# Designing a minibinder for a DUF86 protein

The starting design is a 75-residue helical minibinder against a DUF86 domain-containing protein from Propionibacterium australiense. All structures and binding outcomes here come from computation, not experiment.

Target sequence: MSRADEQRLADILASITSIESYQSYLTDGPAQLTQMALDAILRQLGVLGEAARALSGDTTEALPNIPWKSIIGLRNIVVHEYFRIDAATVTDILNNELTELKEGVLSLYDPESD

Starting binder: SNNKPPSGWQLLIIYLRAAVALEAAVKAKAAGSKKTTEEVKDEYAEKFLKQLDYNDAEKAAFRKAYEKIFKNLQQ

Folding the sequences together gives this model.
């Protein structure tokens, strides 16, 4: 696996960690905080999609159960403003998907390596 | 393959696309458009499908989920 692919996998893991941290803000607080958390989650899904797009075929083929085509496509979608979606629906859709992606990436990449 | 349920990643894409289409319908009505919400929904579905590199099975799955999600978002 190339060093460029290692960096992209590290970026994917960082995006997942950020999304998980933002989810904690969705259940409490005012509508402004919930909207900020949703915007942050959507931004991180875009970053994650860009990192996945940059992965080599060798790396994506090592994780054939991950639907890379869909993940890669997220960037173009998340740049729109959304006023009729709620963050709980977004996170509920992705709950198991983020876990599976994280576990798959960790099977190929040790983030503790320097 | 053809019988697998869409992944959560695919469902998210469709959910966000339906939300874009609903926003467009709301904006068009506020701007005085004579188009119905249904007409805007259908126009956006075809626009999205032209932009997407989907085979026929993927297009059919998109249309089915998009229609259901759009209806739910209106509520």
């Amino acid at each position: 696996m190339s060093r460029a692919d290692e960096q992209r996998l590290a970026d994917i893991l960082a995006s997942i960690t950020s999304i998980e941290s933002y989810q904690s803000y969705l259940t409490d607080g005012p509508a402004q905080l919930t909207q900020m958390a949703l915007d942050a989650i959507l931004r991180q899904l875009g970053v994650l999609g860009e990192a996945a797009r940059a992965l080599s075929g060798d790396t994506t083929e090592a994780l054939p159960n991950i639907p890379w085509k869909s993940i890669i496509g997220l960037r173009n979608i998340v740049v729109h403003e959304y006023f009729r979606i709620d963050a709980a629906t977004v996170t509920d859709i992705l709950n198991n998907e983020l876990t599976e992606l994280k576990e798959g990436v960790l099977s190929l990449y040790d983030p503790e390596s320097d | 393959s053809n019988n697998k349920p869409p992944s959560g990643w695919q469902l998210l894409i469709i959910y966000l696309r339906a939300a874009v289409a609903l926003e467009a319908a709301v904006k068009a009505k506020a701007a005085g458009s004579k188009k119905t919400t249904e007409e805007v929904k259908d126009e956006y579905a075809e626009k999205f499908l032209k932009q997407l590199d989907y085979n026929d099975a993927e297009k059919a799955a998109f249309r089915k989920a998009y229609e259901k999600i759009f209806k739910n978002l209106q509520q």

Binder helix 1 lies along a largely hydrophobic groove. Its W9 sits among target P67, I71, L74, L94, E97, L98 and L101, while its Y15 and L16 reach toward the target's I77–D86 loop. Binder D53, Y54 and E58 gather around target K69.

Each variant carries substitutions in the binder and is compared with the template, the best design so far.

## Helix 1 and the groove

What would you expect W9→H with R17→Y to do to binding?

Prediction: Weaken it greatly. The variant cannot be placed reliably on the target, so its contacts are unknown. Histidine probably fills the tryptophan's hydrophobic pocket poorly, though replacing R17, which rests against target I77, may also matter.

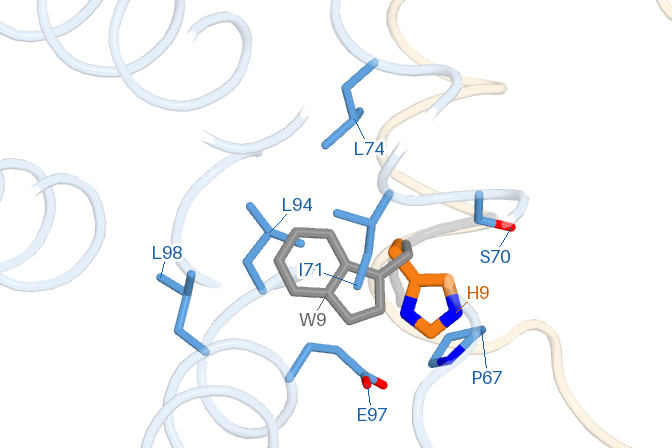
W9→H, with the variant laid onto the earlier pose, showing the old side chain in gray, the new in orange and target residues including I71, L74 and L94 in blue. Here and below, any dashes link polar atoms that lie close in one sampled model; the text goes by what most predictions agree on, which may be fewer bonds.

How does affinity change with L12→A and A19→W?

Prediction: It falls. Alanine keeps target L94 but loses L74 and V90. W19 trades target Y82 for F83 and a hydrogen bond to the R84 backbone, while binder L16 loses target L42 and Y82. The added bulk apparently cannot repay the lost packing.

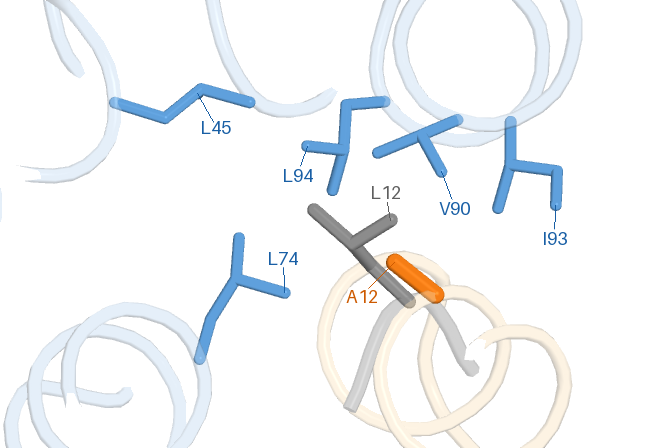
L12→A near target L74, V90 and L94.

What do Y15→N and E58→A do to binding?

Prediction: They weaken it. Y15 covers target I85, T89, V90 and I93 and hydrogen-bonds to the D86 backbone; small, polar asparagine only grazes this patch. Alanine also removes the salt bridge to target K69. Either loss could be responsible.

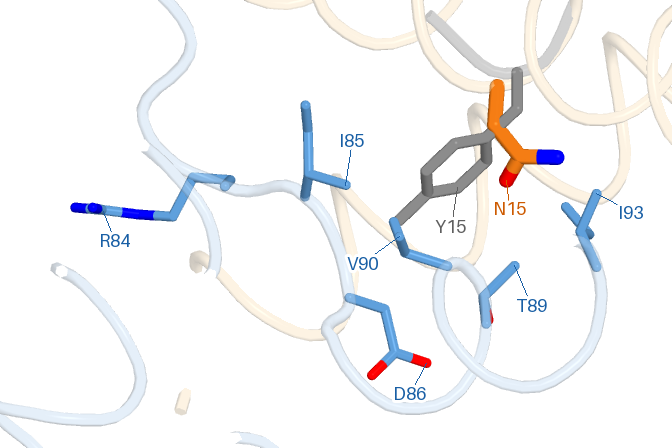
Y15→N near target I85, D86, T89 and I93.

Do P5→K and I13→L weaken binding?

Prediction: No, they strengthen it, and the variant becomes the template. L13 retains target S70 and L74 and adds G73, and binder Y54 gains a hydrogen bond to S70. Leucine may fit this surface better than β-branched isoleucine. Position 5 makes no lasting contact either way, but an indirect effect is possible.

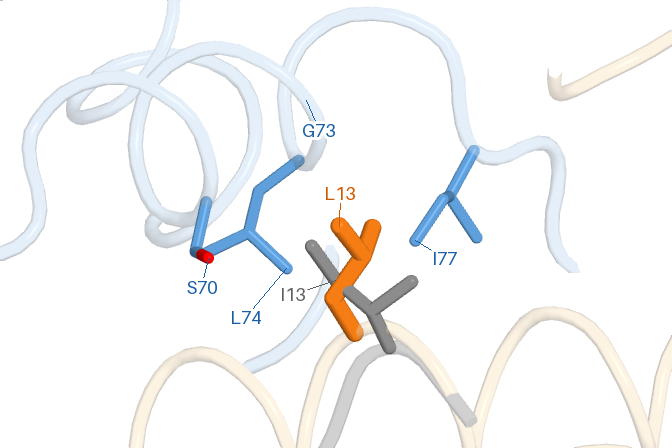
I13→L near target S70, G73 and L74.

Do L16→V and E23→Y strengthen binding?

Prediction: No, it gets much weaker. L16 spans target L42, I77 and I85, whereas valine reaches only I77, suggesting it is too short. Y23 leans on target E81, giving up glutamate's contacts with H80 and Y82, including a hydrogen bond to the Y82 backbone.

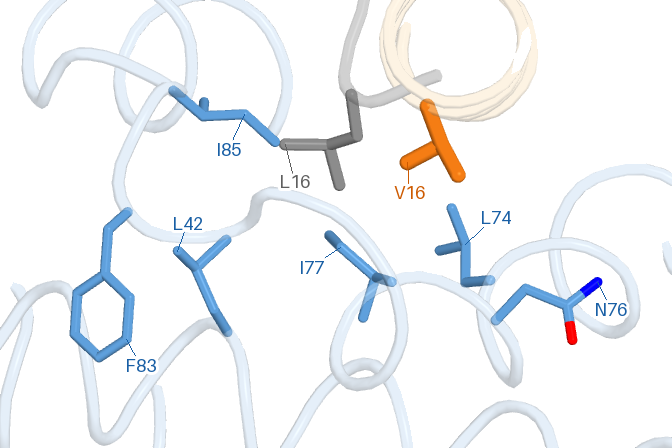
L16→V near target L42, I77 and I85.

Is Y15→F with V20→K a neutral change?

Prediction: No, it is beneficial, and both enter the template. F15 loses the hydrogen bond to target D86 but keeps I85 and T89 and adds I93. Where valine only brushes the target loop, K20 lies along V78 and Y82 and hydrogen-bonds to the H80 and E81 backbone. Lysine's long stem and charged tip plausibly suit this exposed loop, though the two effects cannot be separated.

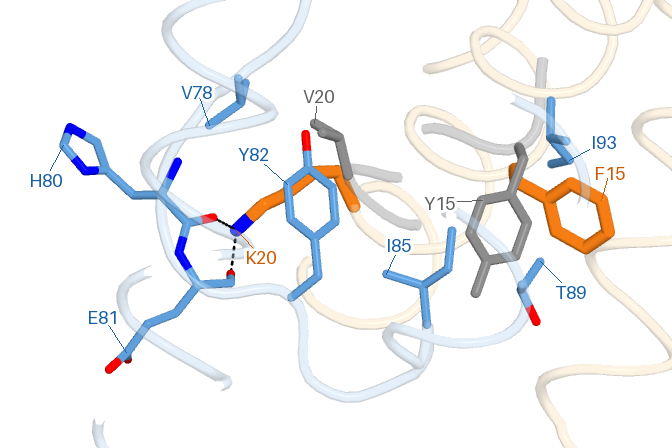
Y15→F and V20→K near target V78, H80, E81, Y82, I85 and I93.

What effect would you expect from L13→I with F15→L?

Prediction: Much weaker binding. I13 loses target S70, and L15 only skims the patch that the ring covered. Binder K20 also loses much of its hold on the loop. Hydrophobicity alone seems insufficient without the matching shape.

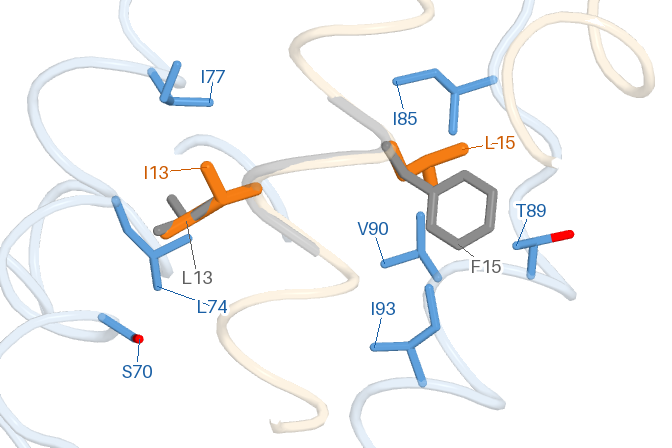
L13→I and F15→L near target S70, L74, I85, T89 and I93.

## The rim of the site

What happens to affinity with L22→H and E58→Q?

Prediction: It falls sharply. H22 gives up leucine's contacts with target F83 and R84. Uncharged Q58 cannot keep the salt bridge and hardly meets target K69. A new salt bridge from binder K20 to target E81 apparently does not compensate.

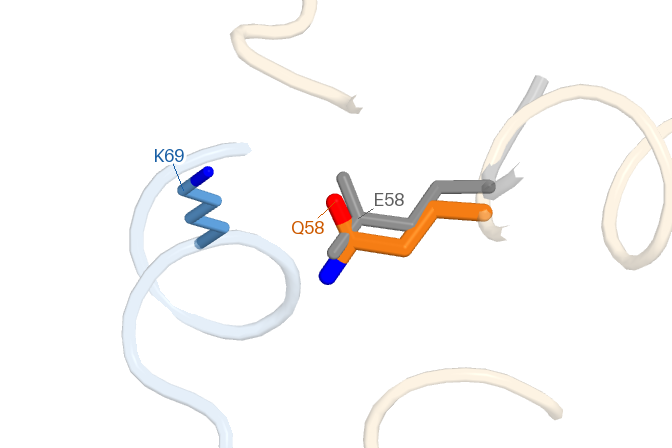
E58→Q beside target K69.

What do L11→F and F48→L do to binding?

Prediction: They weaken it. F11 makes fuller contact with target I93, and binder position 48, in helix 2, still meets target N76. Binder L12 loses target V90, but the contacts otherwise offer little explanation.

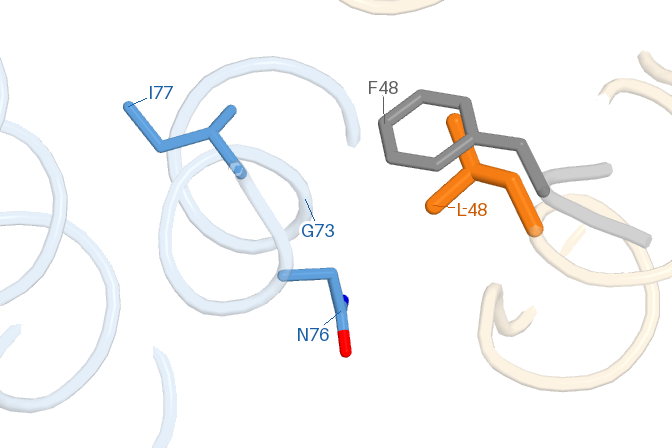
F48→L near target G73, N76 and I77.

Do S7→A and L52→Y weaken binding?

Prediction: Yes, greatly. Both loop positions keep their partners, target P67 and G73 respectively, and Y52 adds I72. However, binder W9 loses its hydrogen bond to target E97, and binder L16 and A19 leave target Y82. The larger ring may disturb how helix 1 sits.

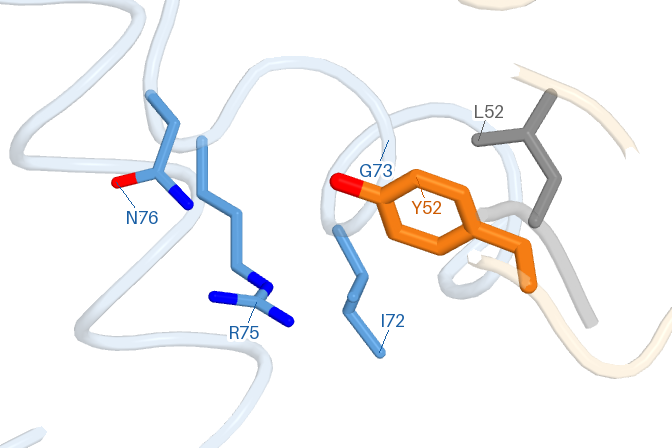
L52→Y near target I72, G73 and N76.

Do G8→K and Y54→D strengthen binding?

Prediction: No, it gets far weaker. K8 touches target E97, but the backbone hydrogen bond made by glycine disappears. D54 loses tyrosine's contact with target K69 and its hydrogen bond to S70. A negative charge near K69 seems no replacement for the ring.

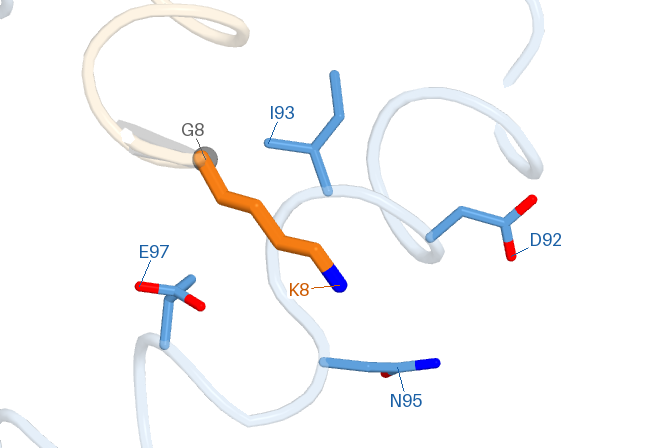
G8→K near target I93 and E97.

Is Q10→R with N55→L a neutral change?

Prediction: No, it is strongly detrimental. Position 10 only grazes target S70 before and after, and L55 loses a faint contact with K69. Binder L13, A19 and K20 also shed contacts, but these marginal positions give no clear reason for so large a drop.

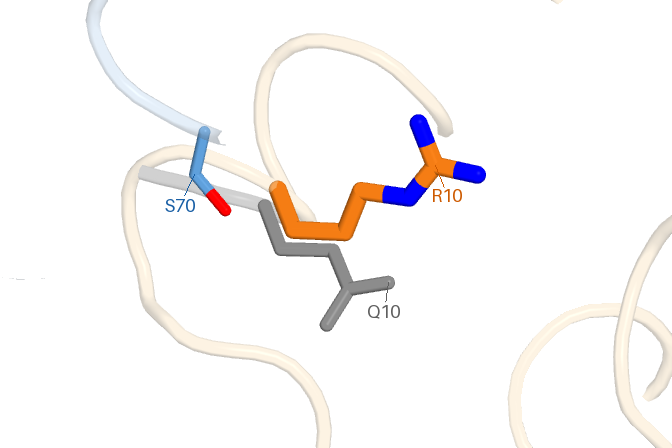
Q10→R beside target S70.

## Helices 2 and 3 and their neighbors

How would you expect F48→M with L73→V to affect binding?

Prediction: It weakens greatly. M48 loses target N76, and binder position 73, in helix 3, moves from target R84 to F83. The binder settles differently, with its L16 and A19 leaving target Y82. These residues may help set the angle of helix 1.

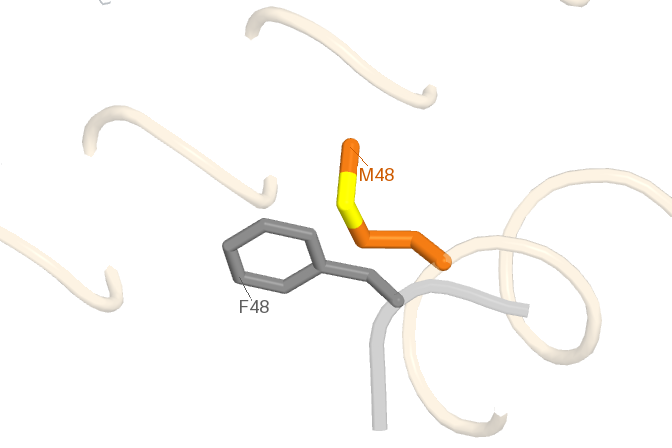
F48→M, with the old binder laid onto the new pose and no target residue near enough to draw.

How does affinity respond to Q10→M and L73→M?

Prediction: It rises, and both are carried into the template. M10 still only brushes target S70, M73 loses leucine's contact with R84, and binder Y54 gains packing against S70. The contacts do little to explain the improvement.

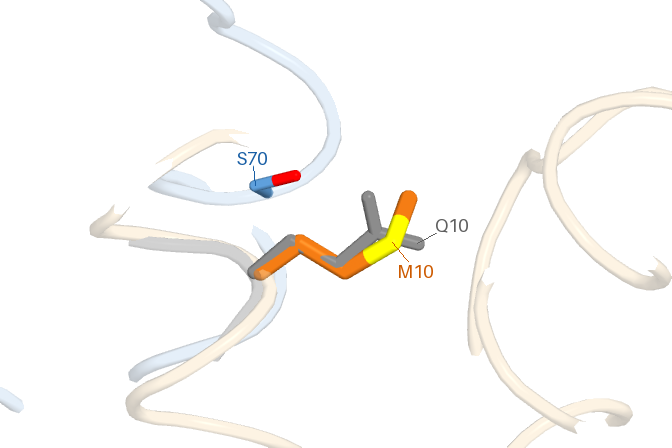
Q10→M beside target S70.

What do F15→T and L16→W do to binding?

Prediction: They weaken it. T15 keeps target I85 but loses T89 and V90. W16 retains I77 and exchanges L42, Y82 and I85 for N76 and F83, suggesting that it is too bulky for leucine's niche.

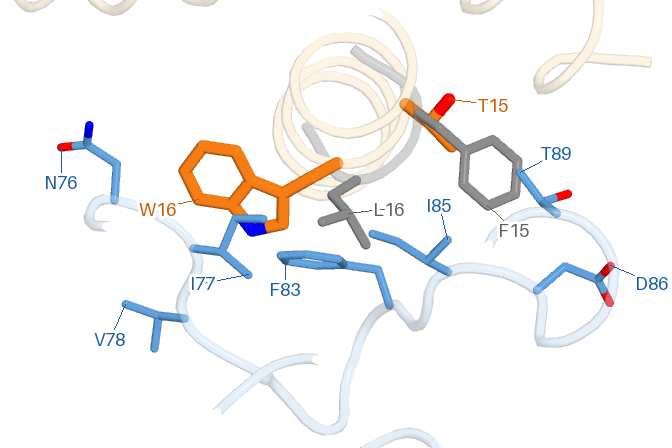
F15→T and L16→W near target N76, I77, F83, I85 and T89.

Do Q51→S and L52→N weaken binding?

Prediction: Yes, greatly. Packing against target N76 and G73 gives way to hydrogen bonds with N76, and binder K20 loses its bonds to the loop backbone. Exposed hydrogen bonds compete with water and may be worth less than the packing they replace.

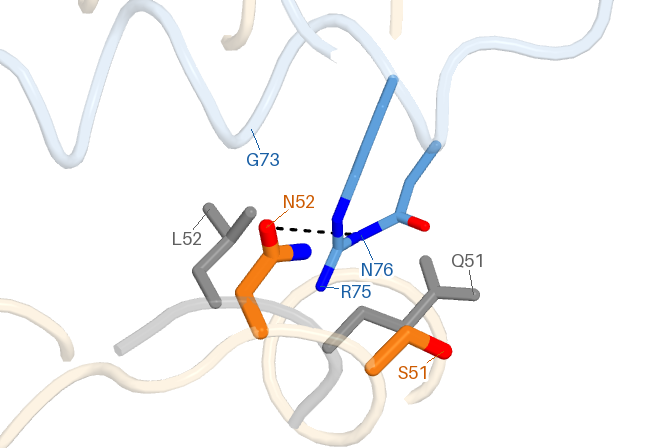
Q51→S and L52→N near target G73 and N76.

Do K27→M and Y54→T strengthen binding?

Prediction: No, it gets much weaker. M27 gains only a glancing contact with target Y82, while T54 loses both K69 and S70. The binder moves, and its L16 loses target Y82 and I85. Threonine is probably too short to anchor this edge.

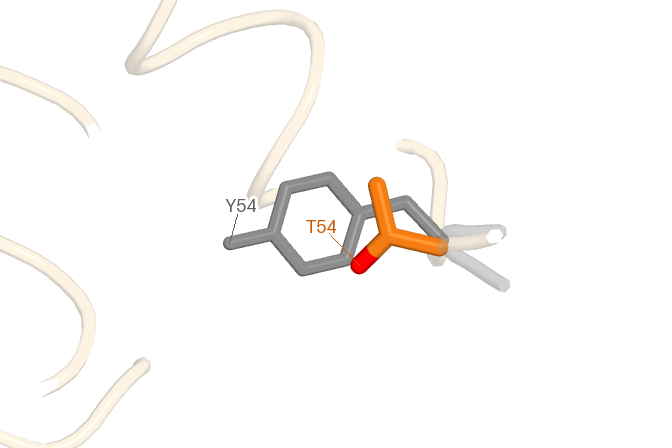
Y54→T, with the old binder laid onto the new pose and no target residue near enough to draw.

Is F48→M with Y54→H a neutral change?

Prediction: No, it is detrimental. H54 preserves tyrosine's contacts with target K69 and S70, including the hydrogen bond. M48 again loses target N76, and binder L52 and D53 release G73 and K69. That points toward methionine, without clearing histidine.

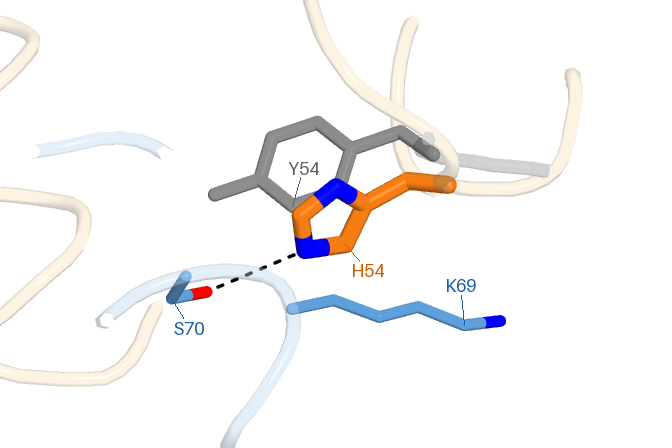
Y54→H beside target K69 and S70.

## The resulting interface

The best design carries P5→K, Q10→M, I13→L, Y15→F, V20→K and L73→M. It is predicted to bind far better than the starting design, with a confidently modelled interface.

Final binder: SNNKKPSGWMLLLIFLRAAKALEAAVKAKAAGSKKTTEEVKDEYAEKFLKQLDYNDAEKAAFRKAYEKIFKNMQQ

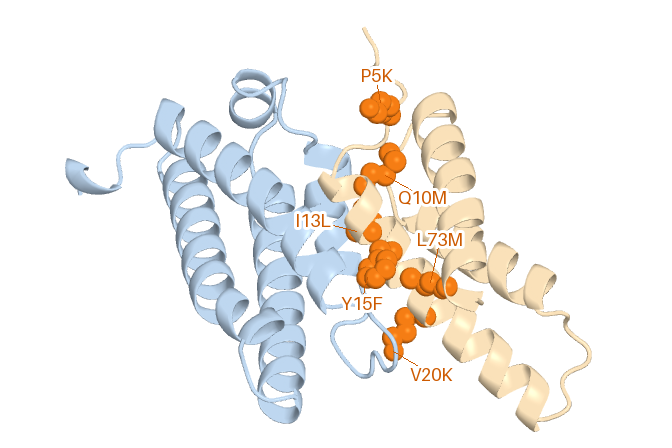
The final complex, with the target pale blue, the binder pale orange and side chains that differ from the start as orange spheres.

## What this target wants

Because substitutions come in pairs, preferences at single positions are inferences. Along binder helix 1, the predictions favor tryptophan at 9 in the pocket around target I71, L74 and L94, leucines at 12, 13 and 16, and an aromatic ring at 15 over target I85 and T89. They also favor binder G8 beside target E97, a small residue at 19, and lysine at 20 to reach the backbone of target H80 and E81.

At the rim, they favor binder F48 and Q51 against target N76, L52 against G73, Y54 against K69 and S70, and a negative charge at 58 to pair with K69.

They disfavor shrinking the groove's hydrophobic side chains, crowding binder positions 16 and 19 with tryptophan, placing short polar residues at 15, 52 or 54, and removing the charge at 58.